A tyrosine on a helix of SufU, a bacterial zinc-dependent sulfurtransferase, is the landmark of this binding site. Basic and nonpolar side chains surround it, and loops carrying cysteines lie nearby.

The target sequence: MSLLDEIYKQTLLQHYKHPQNFGVLPPPVVSTPGVNPACGDQLELHLRLEGGQITQALWQGQGCAISMASASMMTGLIRGKTIPEALDLVAKFKAMIVDGAEPAPELGDLKVLAGVHKLPARVKCATLAWNTLEEALQRGR

The starting binder, a nanobody: QLQLVESGGGLVQAGGSMRLSCAASRNLDYYDVGWHRQAPGKQRELVAKINLRGAYYADSVKGRFTISRDNTKNTVYLQMNSLKVEDTAVYYCAAESILDFSEYWGQGTQVTVSS

The two are predicted to dock like this:
Amino acid sequence: MSLLDEIYKQTLLQHYKHPQNFGVLPPPVVSTPGVNPACGDQLELHLRLEGGQITQALWQGQGCAISMASASMMTGLIRGKTIPEALDLVAKFKAMIVDGAEPAPELGDLKVLAGVHKLPARVKCATLAWNTLEEALQRGR
Amino acid sequence: QLQLVESGGGLVQAGGSMRLSCAASRNLDYYDVGWHRQAPGKQRELVAKINLRGAYYADSVKGRFTISRDNTKNTVYLQMNSLKVEDTAVYYCAAESILDFSEYWGQGTQVTVSS
Repeated sequence: MSLLDEIYKQTLLQHYKHPQNFGVLPPPVVSTPGVNPACGDQLELHLRLEGGQITQALWQGQGCAISMASASMMTGLIRGKTIPEALDLVAKFKAMIVDGAEPAPELGDLKVLAGVHKLPARVKCATLAWNTLEEALQRGR
Repeated sequence: QLQLVESGGGLVQAGGSMRLSCAASRNLDYYDVGWHRQAPGKQRELVAKINLRGAYYADSVKGRFTISRDNTKNTVYLQMNSLKVEDTAVYYCAAESILDFSEYWGQGTQVTVSS
């Protein structure tokens, strides 16, 4: 318990200070905004799709540490995935955060966010990036 | 354990400027710090928030208000320019730990904008 709590805190802090894939992509790009105004979270997700695969994923935004870490780790995980694979990851992540399901192995380091399930006020912070991804992939079909 | 003390409120004419200060009893490095306001008969609303990555502003204050922090003084500021009567409210400083989500609130400071 204590070690996992510390890994969780260190992971949040690392992504908060040094977010991965933070930036913009030049056209052609699918850009999709996401907003959680209750927490003051906002992001924009930039995807490059080629042959039904996500070849690049970058994002911009600001928000609470959970929303920043979620977006940062998500963009790393989905690079190289097909649209069906990425949508499967969305479902697995939401099952972990919303339903408290055991983290699927494919989520990798995102499992450190599993404890957010116990924080109802923070569920939307964790899922913002993933809802934005799901929206982006539906538009890019 | 974290104590927040607001200062700088008062009476100001419309079009004027005012700066609010929020002094913290300790370092704010791992906190999201923000200003909320509550006008009479209305719900409290987030006005501005600052963290290590940047700042957020409500649409009603964008371009007029600026949030900033001075880490050497453990203080967060809200610079309010071009004040409107609608900005009249009690302003609360709030801090939330990014590590465990504990919330801390100040007692509030009154801002009254007269026409």

Structures and changes in binding alike come from computation, not from laboratory measurement. Numbering runs sequentially along each chain and follows no antibody scheme. Each trial makes replacements in the parent sequence, meaning the best binder design so far.

At the outset, target Tyr16 meets all three CDRs, the binder's recognition loops. It hydrogen bonds to Asp32 of CDR1 and lies against Asn51 and Leu52 of CDR2 and Ile98 of CDR3.

We begin with Arg53Leu, for which predicted affinity stays about the same. The CDR2 arginine hydrogen bonds to the backbone of target Lys17 and rests on Pro19 and Met68. Leucine gives up the bond but adds target Phe22 to that nonpolar contact, which may be an even trade. The parent sequence keeps arginine.

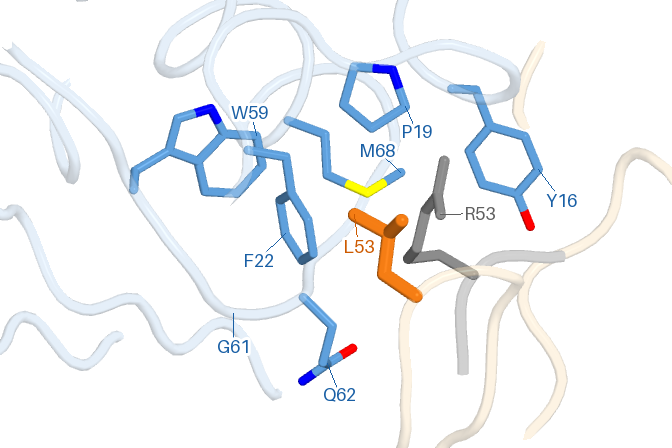
Arg53Leu, with the old side chain in gray, the new one in orange, and target residues including Pro19, Phe22 and Met68 in blue. Throughout, dashed lines are the polar contacts of just the one model drawn; a bond that most other predictions lack is treated as absent in the text.

Asn51Phe gives what is predicted to be a far better binder than the parent sequence. In CDR2, asparagine touches target Tyr16 and hydrogen bonds to the backbone of Gly63. Phenylalanine instead spreads over target Gly40, Gln62, Gly63 and Cys64. Glycines leave the backbone accessible to a flat ring, and covering that surface plausibly outweighs both the lost bond and binder Arg53's lost contact with target Met68. Phe51 is carried forward.

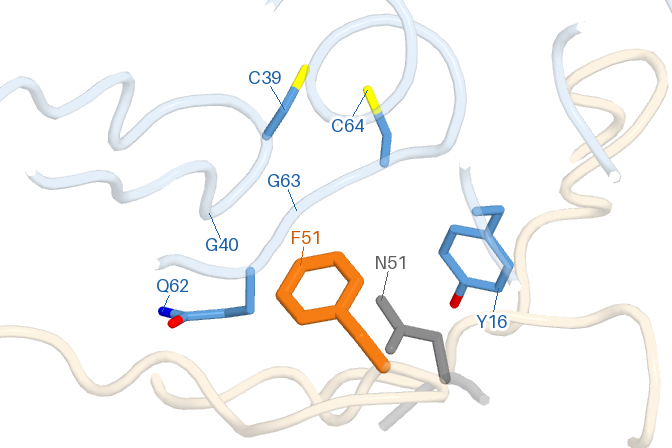
Asn51Phe beside target Tyr16, Gly40, Gln62, Gly63 and Cys64.

For Asp32Phe, the computed consequence for complex formation is a large loss. The new CDR1 ring lies against target Tyr16 and Cys64, but cannot reproduce aspartate's hydrogen bond to Tyr16. This spot seems to suit a small polar partner better than a bulky ring, and Asp32 stays.

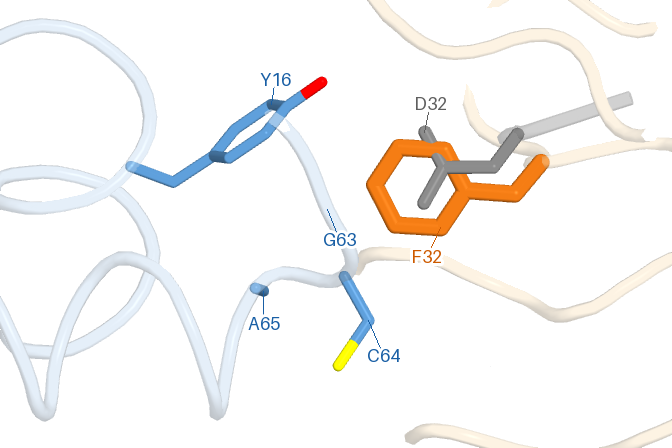
Asp32Phe with target Tyr16, Gly63, Cys64 and Ala65.

Predicted affinity for the Leu52Trp+Arg53His variant goes up. Tryptophan preserves leucine's backbone hydrogen bond to target Tyr16 and its packing against Tyr16 and Lys17, while offering a broader face. Histidine keeps arginine's bond to the target Lys17 backbone and adds one to that of Tyr16. It stays on target Pro19, leaves Phe22, and settles against Lys17 and Met68. Either replacement could be responsible, and both enter the parent sequence.

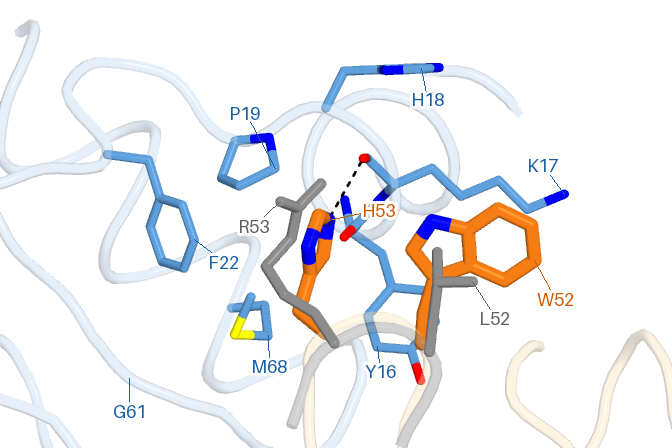
Leu52Trp+Arg53His with target Tyr16, Lys17, Pro19, Phe22 and Met68.

With Tyr30Arg+Gly54Leu, we expect a far poorer binder than the parent sequence. Beforehand, Tyr30 in CDR1 leans on target Leu13, and Gly54 in CDR2 only grazes target Gln62. The variant cannot be placed reliably on the target, so there are no new contacts to explain the result. Neither replacement is kept.

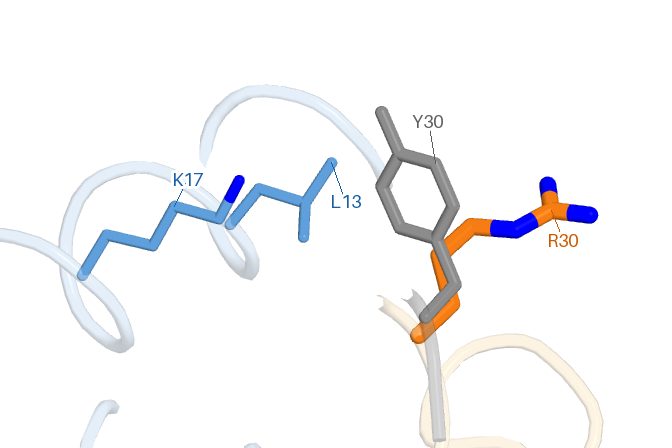
Tyr30Arg, laid onto the earlier design's pose, near target Leu13 and Lys17.

Gly54Thr+Ala55Tyr brings a large predicted loss in complex formation. Both original CDR2 residues make only glancing contact with target Gln62, and the variant's position is uncertain. Glycine allows backbone angles that other residues resist, so loop shape may be at stake, though this pair cannot establish it. The parent sequence stands.

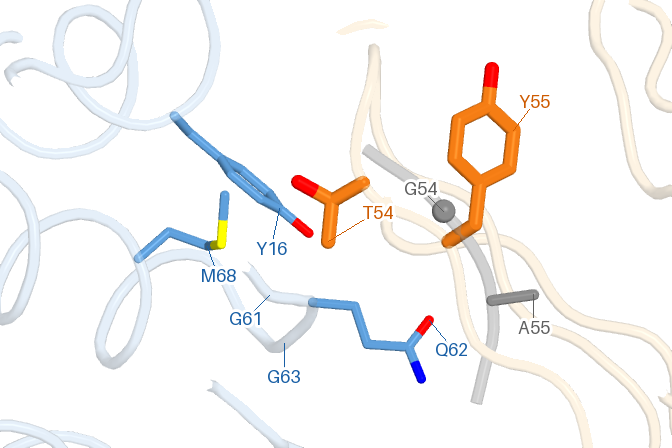
Gly54Thr+Ala55Tyr near target Gly61, Gln62 and Gly63.

For the Ile98Tyr+Leu99Glu variant, predicted affinity rises. In CDR3, isoleucine contacts target Tyr16, whereas tyrosine extends along the helix to Leu13 and Lys17 as well. Binder Leu99 hardly reaches target Leu13, but glutamate lies against Leu13 and Lys9 and forms a salt bridge with the lysine. Wider coverage and charge pairing may both help, although binder Phe101 loses touch with target Arg122. Both replacements are carried forward.

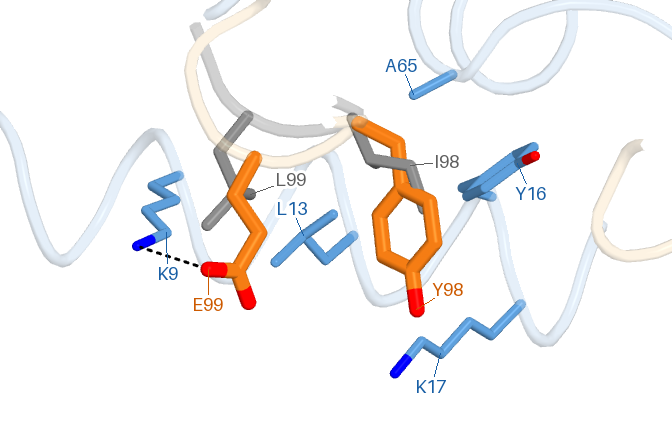
Ile98Tyr+Leu99Glu with target Lys9, Leu13, Tyr16 and Lys17.

Tyr56Ile is modelled as a far poorer binder than the parent sequence. The CDR2 tyrosine covers target Pro37 and Gly40, while isoleucine touches Gly40 and Gln62. Aromatic rings stack well on proline, so leaving Pro37 is a plausible cost. Elsewhere, binder Phe51 loses target Gly40 and binder Glu99 loses target Leu13, although binder Tyr98 gains target Ala65. Tyrosine is retained.

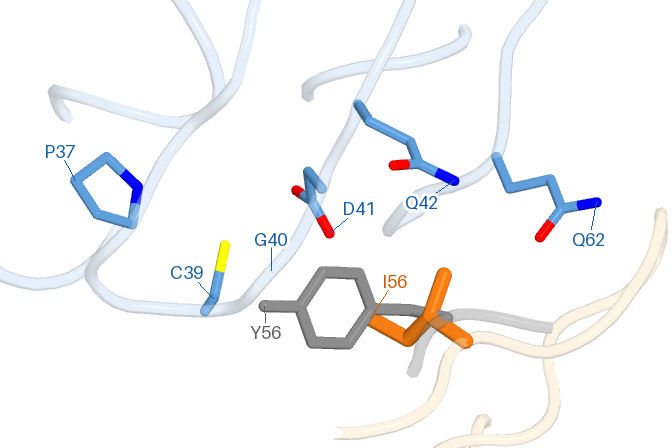
Tyr56Ile with target Pro37, Gly40 and Gln62.

The predicted effect of Tyr56Phe+Glu96Leu on complex formation is a large loss. Phenylalanine, lacking the hydroxyl, keeps target Gly40 but not Pro37. In CDR3, leucine trades glutamate's salt bridge with target Arg122 for packing against Ile66 and Arg122. CDR1 gains contacts while binder Tyr98 and Glu99 shed some. We cannot divide the blame between the replacements, and both are dropped.

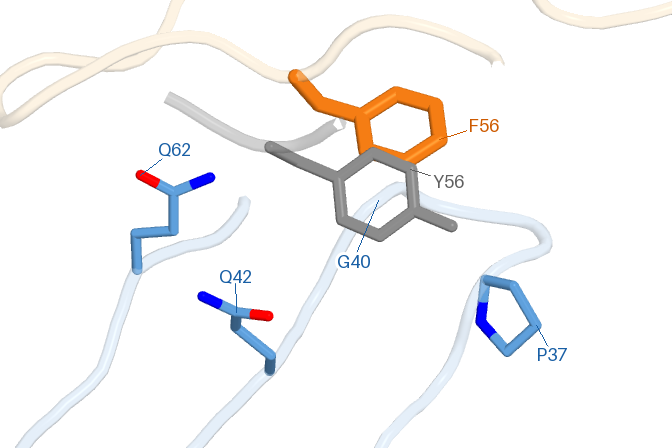
Tyr56Phe with target Pro37, Gly40, Gln42 and Gln62.

Predicted affinity for the Tyr98Ala+Glu99Ile variant goes down. Alanine still touches target Tyr16 but misses Leu13 and Lys17. Isoleucine stays against target Lys9 and Leu13 without the salt bridge, and binder Glu103 also loses its bridge to target Arg122. New hydrogen bonds from binder Tyr30 and Lys49 apparently do not compensate, and the parent sequence is unchanged.

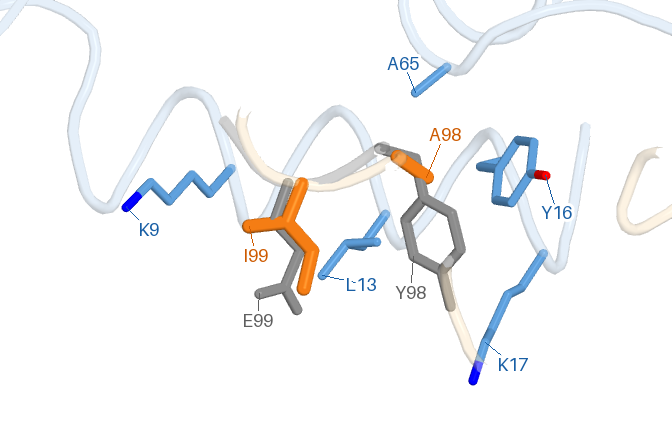
Tyr98Ala+Glu99Ile with target Lys9, Leu13, Tyr16 and Lys17.

Tyr56Arg is expected to bind far more weakly than the parent sequence. Arginine reaches target Gly40 but not Pro37, and the backbone of binder Ala55 gains a hydrogen bond to target Gln62. A long, flexible, charged chain appears to be a poor substitute for the ring, and it is not adopted.

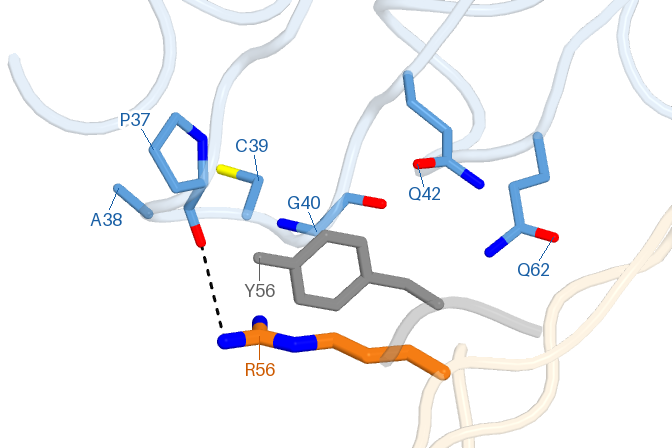
Tyr56Arg with target Pro37, Ala38, Cys39 and Gly40.

For Gly54His+Ala55Gln, complex formation shows a large computed loss. Small residues that just brush target Gln62 give way to larger ones, and no dependable arrangement of the complex emerges. Contacts offer no explanation, but a chemically different pair faring as badly as Gly54Thr+Ala55Tyr suggests that this stretch tolerates little bulk. Glycine and alanine remain.

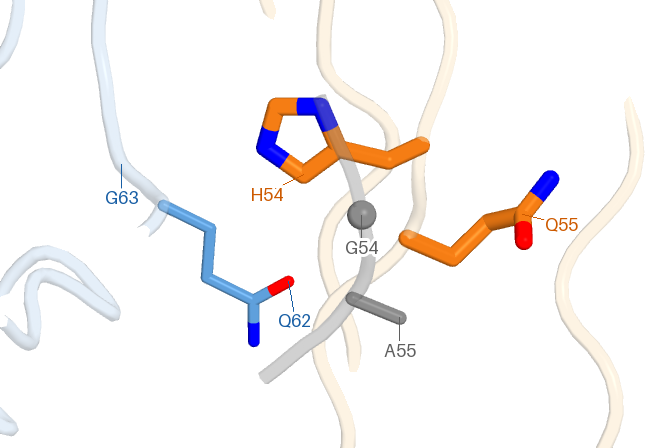
Gly54His+Ala55Gln near target Gln62 and Gly63.

With Tyr56Ser+Glu96Phe, predicted affinity falls. Serine keeps only target Gly40, and phenylalanine lies against target Leu119 and Arg122 in place of the salt bridge. The whole binder moves: its Asp29 pairs with target Lys17, its Asp32 leaves target Tyr16 for Arg122, and its Tyr98 comes off target Leu13 and Tyr16. The new salt bridges seem not to repay these losses, and the pair is set aside.

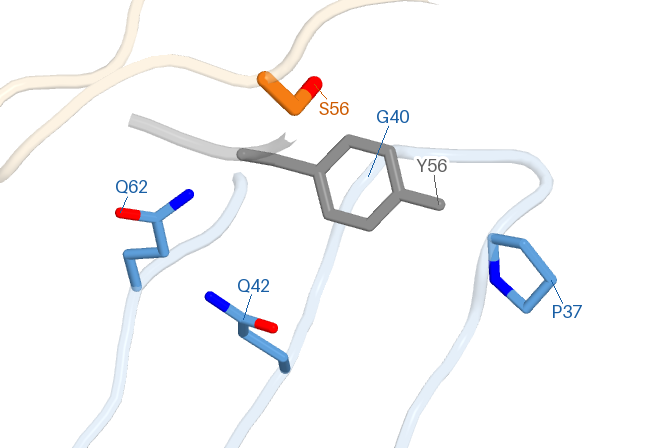
Tyr56Ser with target Pro37, Gly40, Gln42 and Gln62.

Tyr56Met yields a far poorer predicted binder than the parent sequence. Like arginine, methionine touches target Gly40 and misses Pro37, while the binder Ala55 backbone bonds to target Gln62. Binder Phe51 and Glu99 lose target Gln62 and Leu13, respectively. Hydrophobic character alone is apparently not enough here, so tyrosine stays.

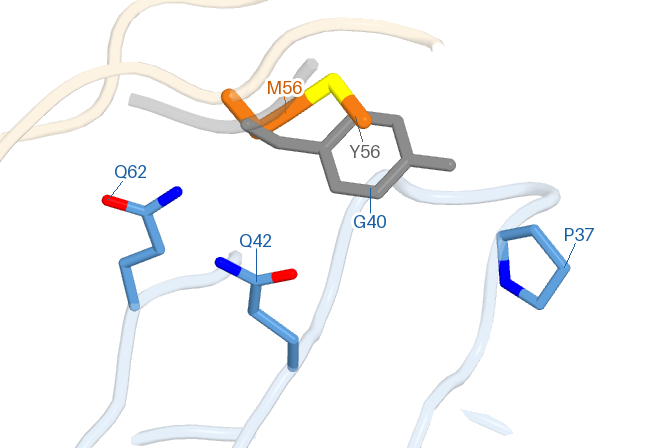
Tyr56Met with target Pro37, Gly40, Gln42 and Gln62.

The modelled consequence of Tyr56Leu+Glu96Arg for the complex is a large loss. Leucine scarcely meets target Gly40 and Gln62. Arginine puts a positive charge where glutamate paired with target Arg122, so repulsion may contribute. The binder shifts, breaking its Asp32 bond to target Tyr16 and lifting its Tyr98 from target Leu13 and Tyr16. Neither replacement is kept.

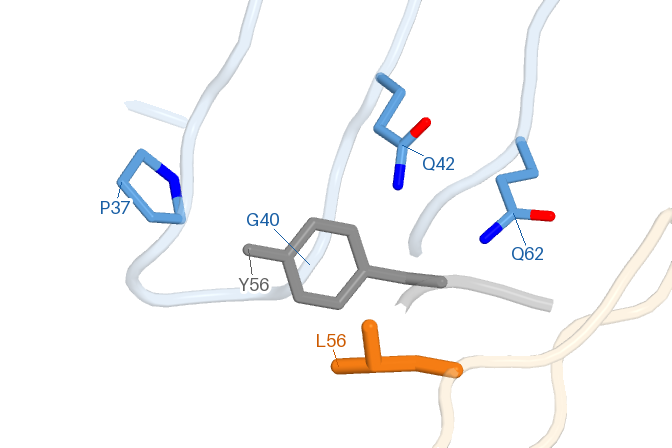
Tyr56Leu with target Pro37, Gly40, Gln42 and Gln62.

Predicted affinity for the Phe51Val variant drops. Of the target patch beneath the ring, valine reaches only Gly63, which supports the idea that breadth of coverage matters here. Binder Tyr56 also loses target Pro37, and new hydrogen bonds from binder Lys49 and Ala55 do not appear to make up the difference. Phe51 remains.

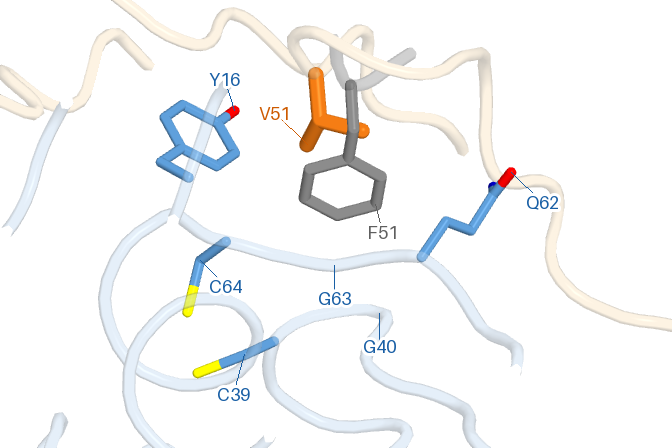
Phe51Val with target Gly40, Gln62, Gly63 and Cys64.

Tyr56Ile+Phe101Gly is predicted to be roughly on par with the parent sequence. Isoleucine only skims target Gly40 and Gln62, and glycine gives up the CDR3 ring's hold on target Ala65 and Ile66. The binder moves, so that its Asp29 forms a salt bridge with target Lys17 while its Asp32 and Tyr98 leave target Tyr16. Since Tyr56Ile alone fares far worse, the need for tyrosine may depend on how the binder sits, though the contacts do not explain the recovery. The parent sequence is retained.

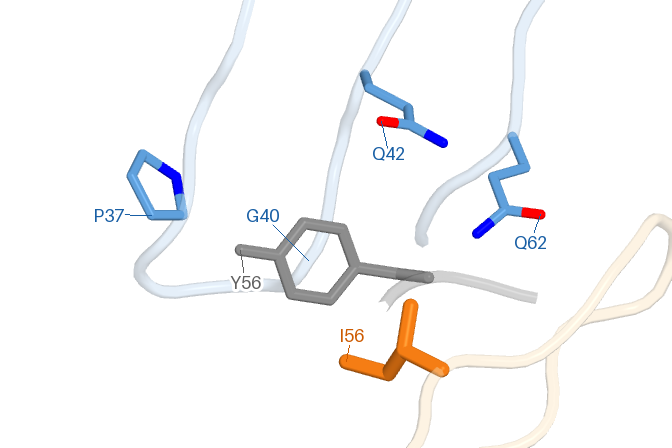
Tyr56Ile near target Pro37, Gly40, Gln42 and Gln62.

The best design of the series carries Asn51Phe+Leu52Trp+Arg53His+Ile98Tyr+Leu99Glu. It ranks far above the start in predicted binding, and its interface is modelled with confidence.

Its sequence: QLQLVESGGGLVQAGGSMRLSCAASRNLDYYDVGWHRQAPGKQRELVAKIFWHGAYYADSVKGRFTISRDNTKNTVYLQMNSLKVEDTAVYYCAAESYEDFSEYWGQGTQVTVSS

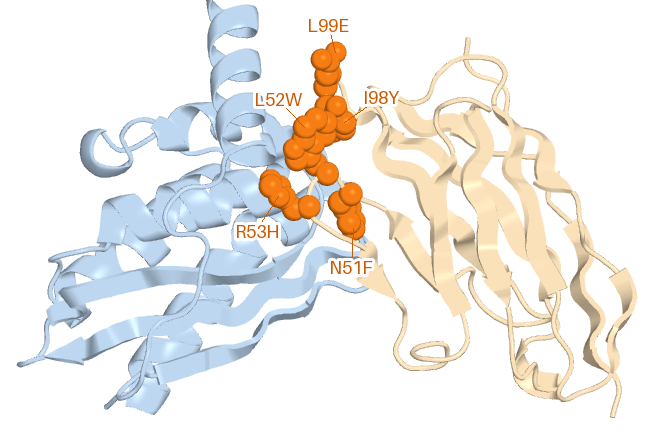
The whole final complex, with the target in pale blue, the binder in pale orange, and side chains that differ from the start as orange spheres.

Against SufU, the predictions favor a binder that surrounds target Tyr16 with hydrogen bonds and rings. Binder Asp32 supplies a small polar partner, while Trp52, His53 and Tyr98 cover that region of the helix. The clearest single gain comes from an aromatic ring at binder position 51, lying over target Gly40 and Gln62 through Cys64. In this orientation, binder position 56 is best served by tyrosine reaching target Pro37.

The favored design also answers basic residues with acids: binder Glu99 pairs with target Lys9, and binder Glu96 and Glu103 with target Arg122. The evidence for binder positions 52, 96, 98 and 99, and for His53, comes from paired replacements, and Glu103 is untested.

The predictions argue against a bulky ring at binder position 32, a small side chain at 51, a nonaromatic replacement at 56 on its own, and enlarging Gly54 and Ala55 together. They also counsel caution about giving up the CDR3 salt bridges.